Researcher: The target is a DUF1476 domain-containing protein from Rhizobiaceae, possibly just one domain of it: MADFRDRKKAMEDQYFQDAERTLKLKSRHDRLLAKWIAGLIGRDDVAGYADEITDARFKGGGDAGVLSKALADLQAAGHSISEQDVAAKMREFTVEAAEQL

The starting nanobody, numbered sequentially along its chain, is: QVQLVETGGGSVQAGDSLTLSCAASERTYRIAVIGWYRQVPGKEREPVAALYIDENTTNYADSVEGRFTISRDNAKNTMYLRMSSLKPEDTAVYYCAALRLGSGGSLSYYWGQGTQVTVSS

How does it sit?

Modeller: It lies against a largely helical surface. Its Arg30, in CDR1, forms salt bridges with target Asp51 and Asp55. CDR2 reaches target Tyr15, Lys26 and Arg57, while CDR3 covers target Phe16, Leu23 and Phe58. All structures and outcomes here are computed predictions, judged at the interface rather than measured.

Researcher: What comes of D54P in CDR2 with L99F in CDR3?

Modeller: The pair is predicted to bind more tightly and becomes the baseline. Asp54 had salt bridges to target Lys26 and Arg57. In a shifted pose, Pro54 rests against target Arg57 and Phe58, its backbone hydrogen-bonding to Gly62. Phe99 only grazes target Ala19 and Leu23, whereas leucine packed on Phe16 and Leu23. This step cannot separate the two mutations.

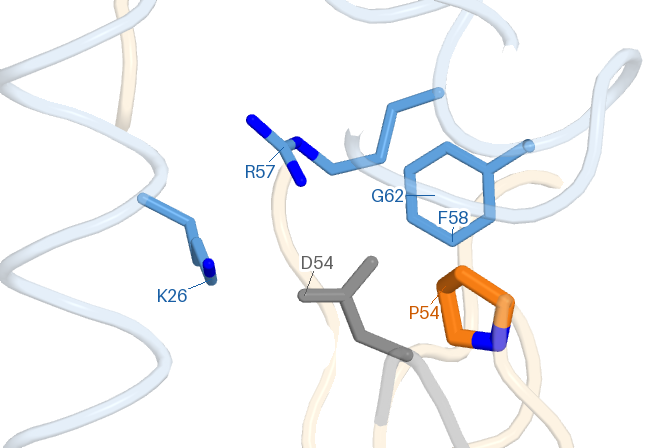
D54P, with the old side chain gray, the new one orange, and target Lys26, Arg57, Phe58 and Gly62 blue. These views use one predicted model apiece and draw its polar contacts as dashes; a bond that most other predictions lack is treated as absent in the text.

Researcher: And R30L in CDR1 with E55K in CDR2?

Modeller: That variant is far less likely to bind, by the model, and has no reliable placement. Leucine cannot make Arg30's salt bridges, and lysine reverses the charge beside target Gly62 and Asp63. Either could matter.

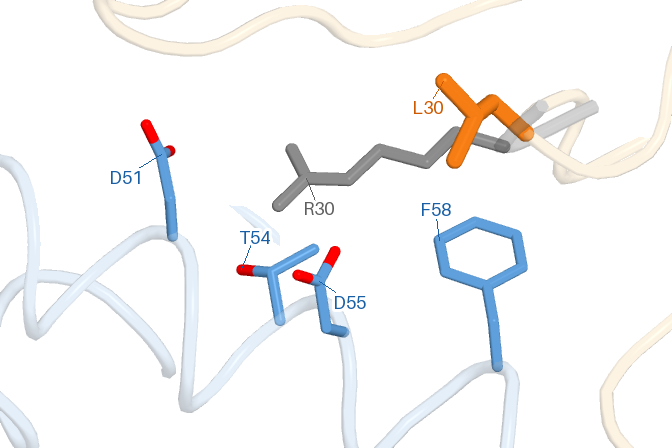
R30L laid onto the earlier pose, with target Asp51, Thr54, Asp55 and Phe58.

Researcher: How about Y29L, Y52N, G104F and Y109D, across all three loops?

Modeller: Predicted binding is much worse. The pose shifts, Leu29 lacks tyrosine's hydrogen bond to target Asp55, and Phe104 loses the backbone bond to target Asp51. Asn52 makes little contact. Asp109 lets go of target Glu20, plausibly through charge repulsion.

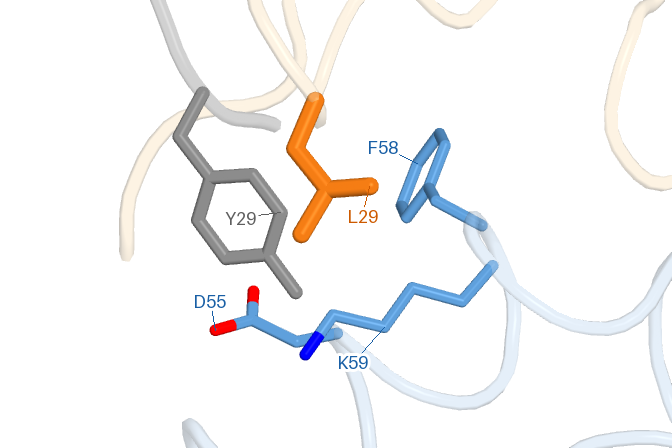
Y29L with target Asp55, Phe58 and Lys59.

Researcher: What about L51E, T57A and N59K in CDR2, plus S103H in CDR3?

Modeller: This set is superior by the score and is carried forward. Asn59 lay against target Tyr15. With the pose shifted, Lys59 packs on target Glu12 and Phe16 and forms a salt bridge with Asp13, despite nearby Lys9. Ala57 gains contact with target Glu12, His103 sits more fully on target Asp51, and position 51 of the binder still has no steady partner. The charge pairing may help, but the credit belongs to the group.

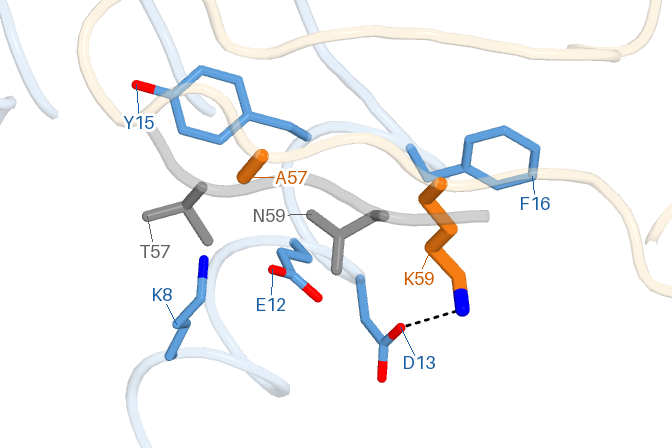
N59K and T57A with target Lys8, Glu12, Asp13, Tyr15 and Phe16.

Researcher: Suppose we combine Y52N and E55Y in CDR2 with G102Q and G104A in CDR3?

Modeller: The model finds binding much less likely and settles on no dependable pose. In the baseline, Tyr52 leans on target Met11 and Tyr15, Glu55 bonds to the backbone of target Asp63, and both glycines lie by target Asp51. No single cause stands out.

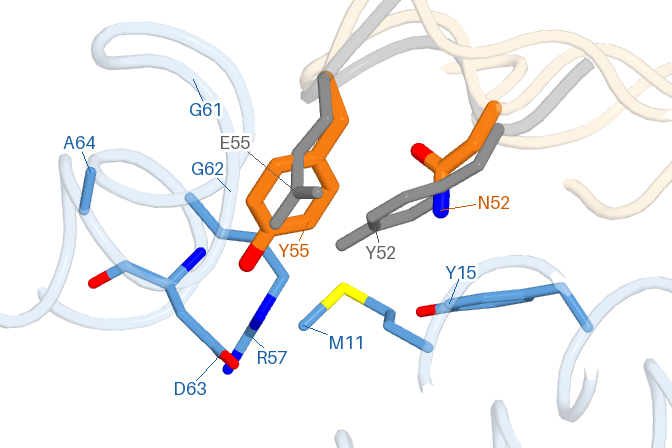
E55Y and Y52N laid onto the earlier pose, with target Met11, Tyr15, Gly62 and Asp63.

Researcher: What does R30W do alone?

Modeller: It is predicted to bind far more weakly. Tryptophan still covers target Thr54 and Phe58 and hydrogen-bonds to Asp55, but the salt bridges vanish and the pose moves. This acidic patch appears to need a positive charge.

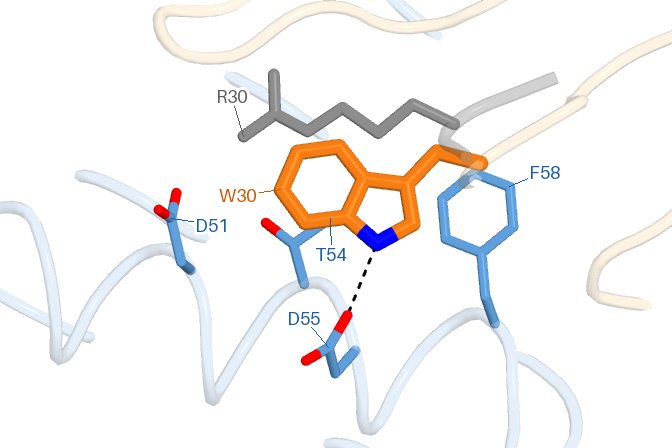
R30W, the old binder laid onto the new pose, with target Asp51, Thr54, Asp55 and Phe58.

Researcher: And L101P with G104I, both in CDR3?

Modeller: Together they are markedly inferior by the score. Pro101 keeps target Phe58 and gains Leu23, but gives up leucine's contacts with Ser27 and Thr54. Ile104 loses the backbone bond to target Asp51. Both residues restrict the backbone, which may distort the loop.

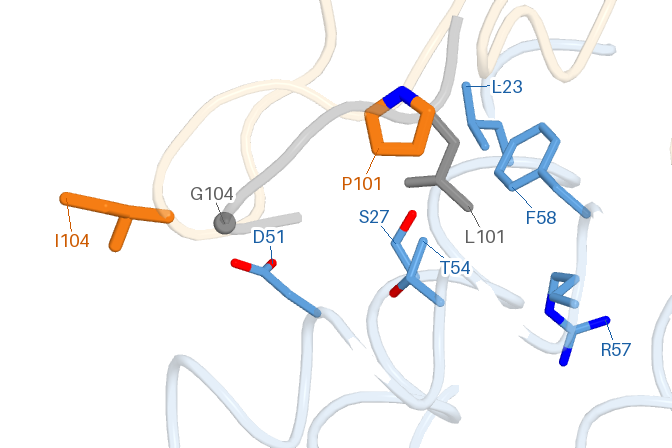
L101P and G104I with target Leu23, Ser27, Asp51, Thr54 and Phe58.

Researcher: How does Y52M fare in CDR2?

Modeller: Much worse, in predicted binding. Methionine trades target Met11 and Tyr15 for Ala19, and the shifted pose costs binder Lys59 its packing on target Asp13. A flexible chain seems a poor substitute for the flat ring.

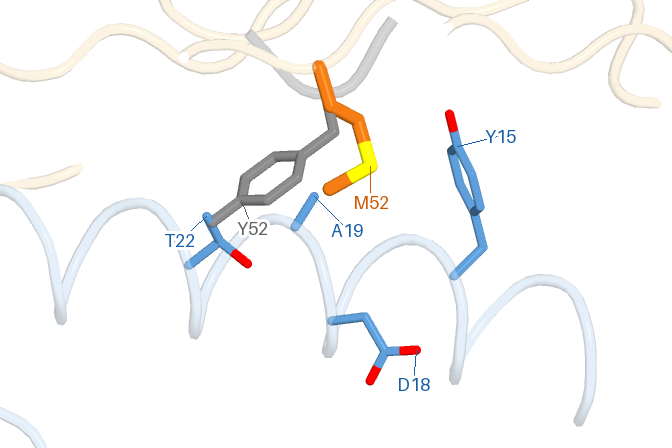
Y52M, the old binder laid onto the new pose, with target Tyr15, Asp18, Ala19 and Thr22.

Researcher: What of A32T, Y52W, L101F and L107F, spread over the three loops?

Modeller: Modelled binding is far weaker. Phe101 spreads onto target Leu23, Lys26 and Arg57, and Phe107 adds target Ser27. However, Thr32 loosens alanine's hold on target Leu23 and Phe58, and Trp52 keeps target Tyr15 but loses Met11. Wider contact need not mean a better fit.

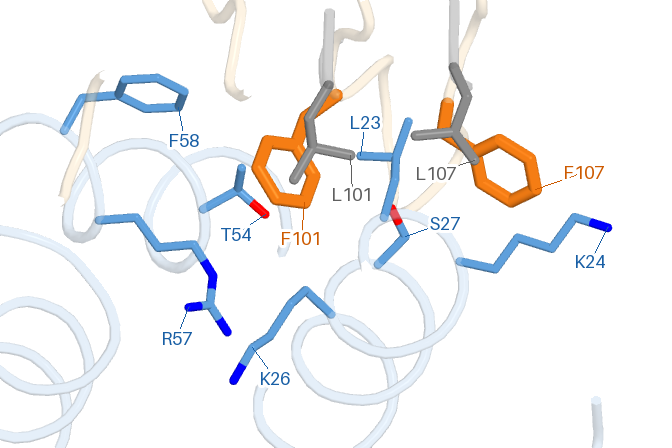
L101F and L107F with target Leu23, Lys24, Lys26, Ser27, Arg57 and Phe58.

Researcher: And F99L, H103S, L107A and Y109I, all in CDR3?

Modeller: By the score, that is greatly inferior. Leu99 retains target Ala19 and Leu23, but Ala107 abandons target Leu23 and Lys24. Ser103 and Ile109 merely brush target Asp51 and Glu20, respectively, and the pose shifts. The smaller side chains may leave too little packing.

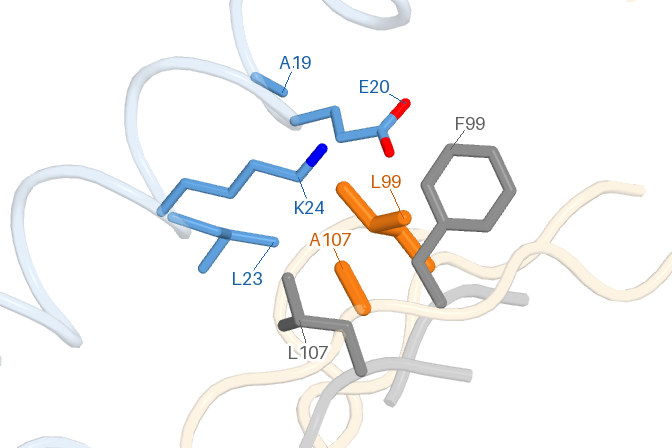
F99L and L107A with target Ala19, Glu20, Leu23 and Lys24.

Researcher: What happens with A32V in CDR1 and Y52P, P54D and A57T in CDR2?

Modeller: The variant is predicted to bind much worse, in a different pose. Val32 loses target Leu23, Pro52 leaves target Tyr15 for Ala19 and Thr22, and Thr57 loses target Glu12. Asp54 forms a salt bridge with target Arg57 but also sits near the like-charged Asp63.

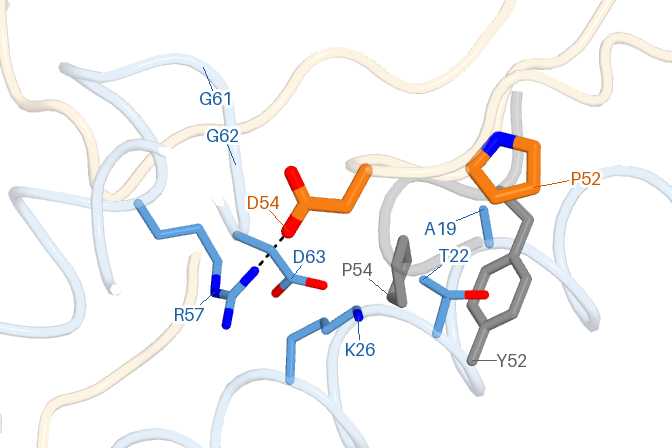
P54D and Y52P, the old binder laid onto the new pose, with target Ala19, Thr22, Lys26, Arg57 and Asp63.

Researcher: What about G104R in CDR3?

Modeller: Predicted binding is about the same, so the baseline stays. The backbone bond to target Asp51 survives, and arginine adds contact with target Ala47. There seems to be room here, with little reward for filling it.

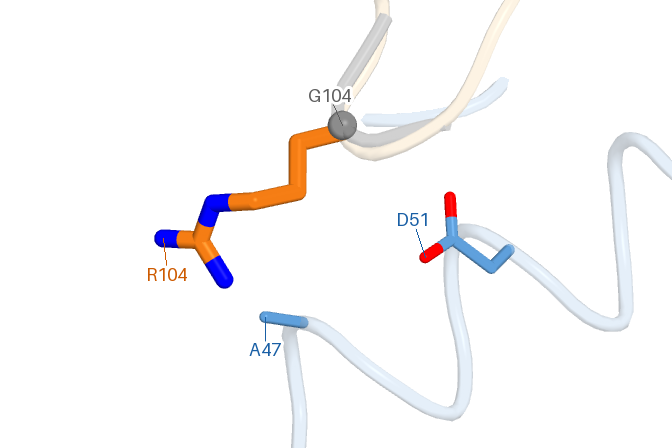
G104R with target Ala47 and Asp51.

Researcher: And Y109N, further along that loop?

Modeller: It is predicted to bind better, making it the new baseline. Tyrosine had been only packing against target Glu20, whereas asparagine hydrogen-bonds to it. A short, neutral donor probably suits that carboxylate, although contacts elsewhere also rearrange.

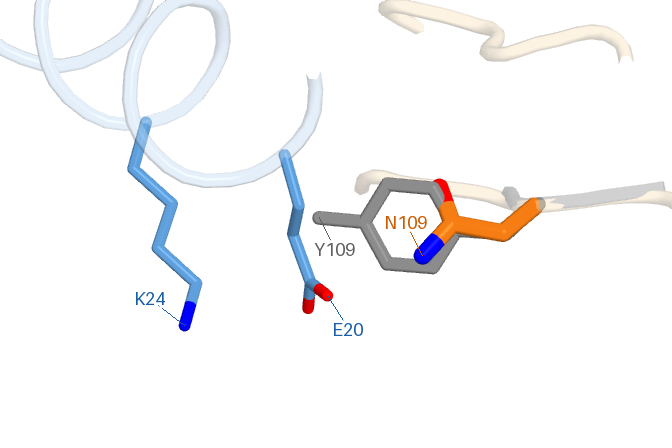
Y109N with target Glu20 and Lys24.

Researcher: How do P54Q and E55S do in CDR2?

Modeller: Binding becomes far less likely, by the model, with no trustworthy pose. The pair replaces the proline on target Arg57 and Phe58 and the glutamate on target Gly62. Any relief of repulsion from target Asp63 apparently fails to compensate.

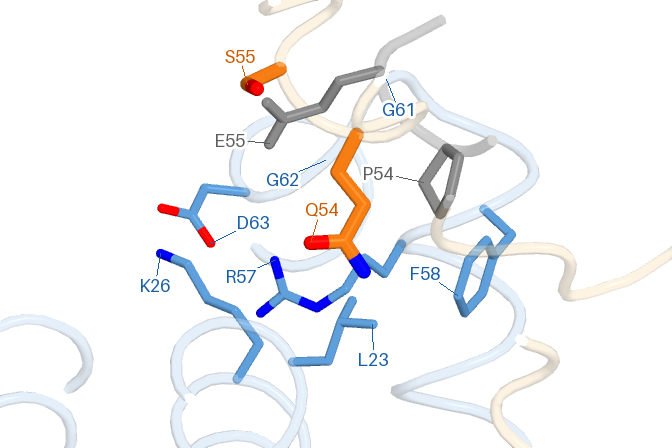
P54Q and E55S with target Lys26, Arg57, Phe58, Gly62 and Asp63.

Researcher: What does Y52S give?

Modeller: Much weaker predicted binding. Tyr52 now lies against target Tyr15 and Lys26, while serine holds neither and the pose shifts. As with methionine, losing the ring seems to unseat the binder.

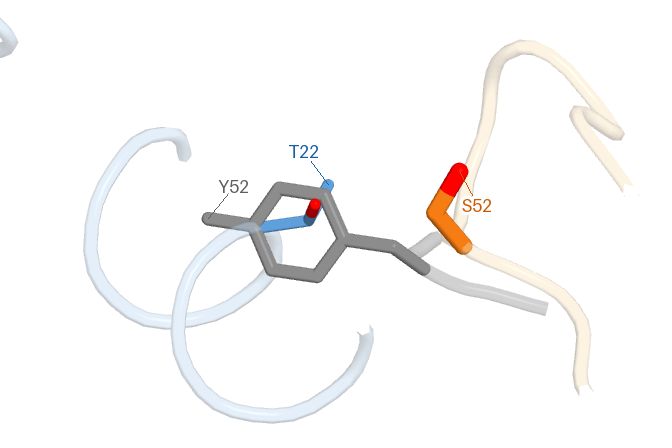
Y52S, the old binder laid onto the new pose, with target Thr22.

Researcher: And Y52W with R100V, G105Y and L107F in CDR3?

Modeller: That combination is far inferior by the score. Trp52 and Phe107 keep their predecessors' partners, and position 100 hardly touches target Leu23 either way. Tyr105 swaps glycine's backbone bond to target Ser27 for packing on Ser27, Arg31 and Ala50. That bond may matter, but the contacts do not clearly explain so large a drop.

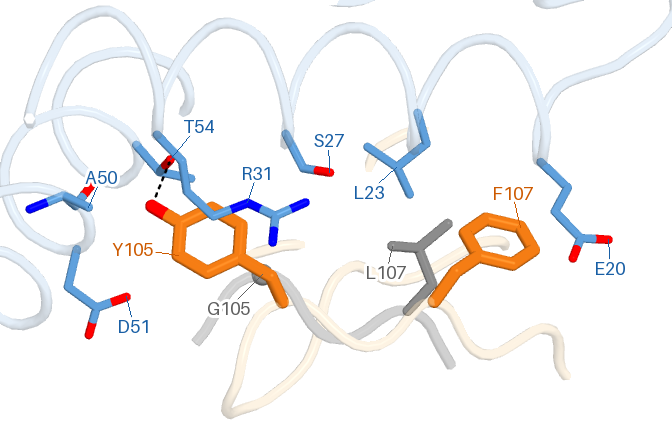
G105Y and L107F with target Glu20, Leu23, Ser27, Arg31 and Ala50.

Researcher: What about P54D by itself?

Modeller: The reversion is predicted to bind far more weakly. Aspartate keeps target Phe58 and gains a salt bridge to Lys26 and hydrogen bonds to Tyr15 and Gly62. It loses packing on target Arg57, however, and binder Glu55 leaves target Gly62. Proline's rigid, nonpolar ring probably shapes this turn better, outweighing those polar contacts.

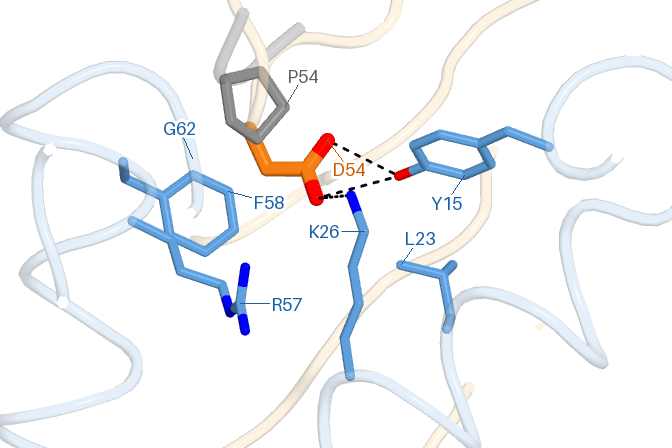
P54D with target Tyr15, Lys26, Arg57, Phe58 and Gly62.

Researcher: And G104Y in CDR3?

Modeller: Predicted binding is essentially unchanged, and the mutation is not kept. Like arginine, tyrosine reaches target Ala47 and preserves the backbone bond to Asp51, though the loop's backbone bonds to target Arg31 and Ser27 disappear.

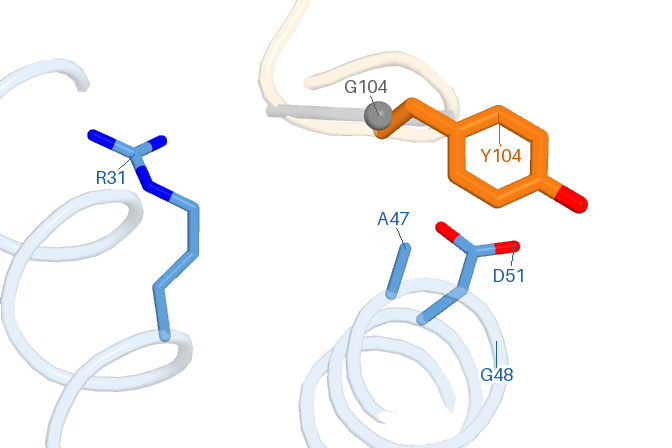
G104Y with target Arg31, Ala47, Gly48 and Asp51.

Researcher: Which design is best overall?

Modeller: The one carrying L51E, D54P, T57A, N59K, L99F, S103H and Y109N. It is predicted to bind far better than the start, with a confidently modelled interface. Its sequence is: QVQLVETGGGSVQAGDSLTLSCAASERTYRIAVIGWYRQVPGKEREPVAAEYIPENATKYADSVEGRFTISRDNAKNTMYLRMSSLKPEDTAVYYCAAFRLGHGGSLSNYWGQGTQVTVSS

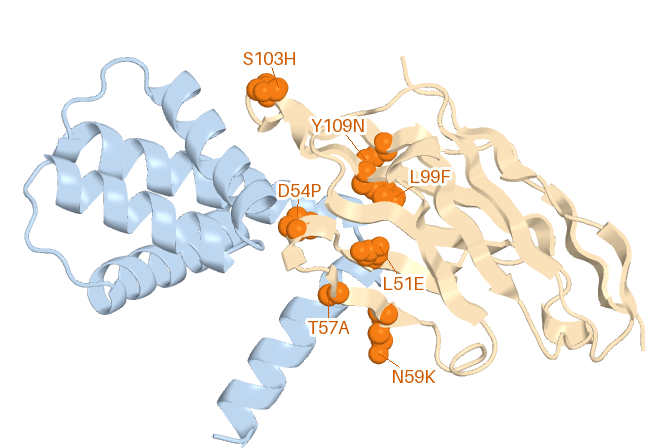
The final complex, target pale blue and binder pale orange, with side chains that differ from the start as orange spheres.

Researcher: So what does this target want from a binder?

Modeller: The predictions favor positively charged Arg30 by target Asp51 and Asp55, aromatic Tyr52 against target Tyr15 and Lys26, rigid Pro54 on target Arg57 and Phe58, and a small hydrogen-bond donor, Asn109, at target Glu20. Each has support from single mutations.

Less certainly, they favor Lys59 near target Asp13, small Ala32 and aliphatic Leu101 and Leu107 over the surface around target Leu23 and Phe58, and CDR3 backbone bonds to target Ser27 and Asp51. Binder position 104 tolerates arginine or tyrosine without benefit. The predictions argue against removing the charge at binder position 30, replacing Tyr52, or trading Pro54 for an extra salt bridge.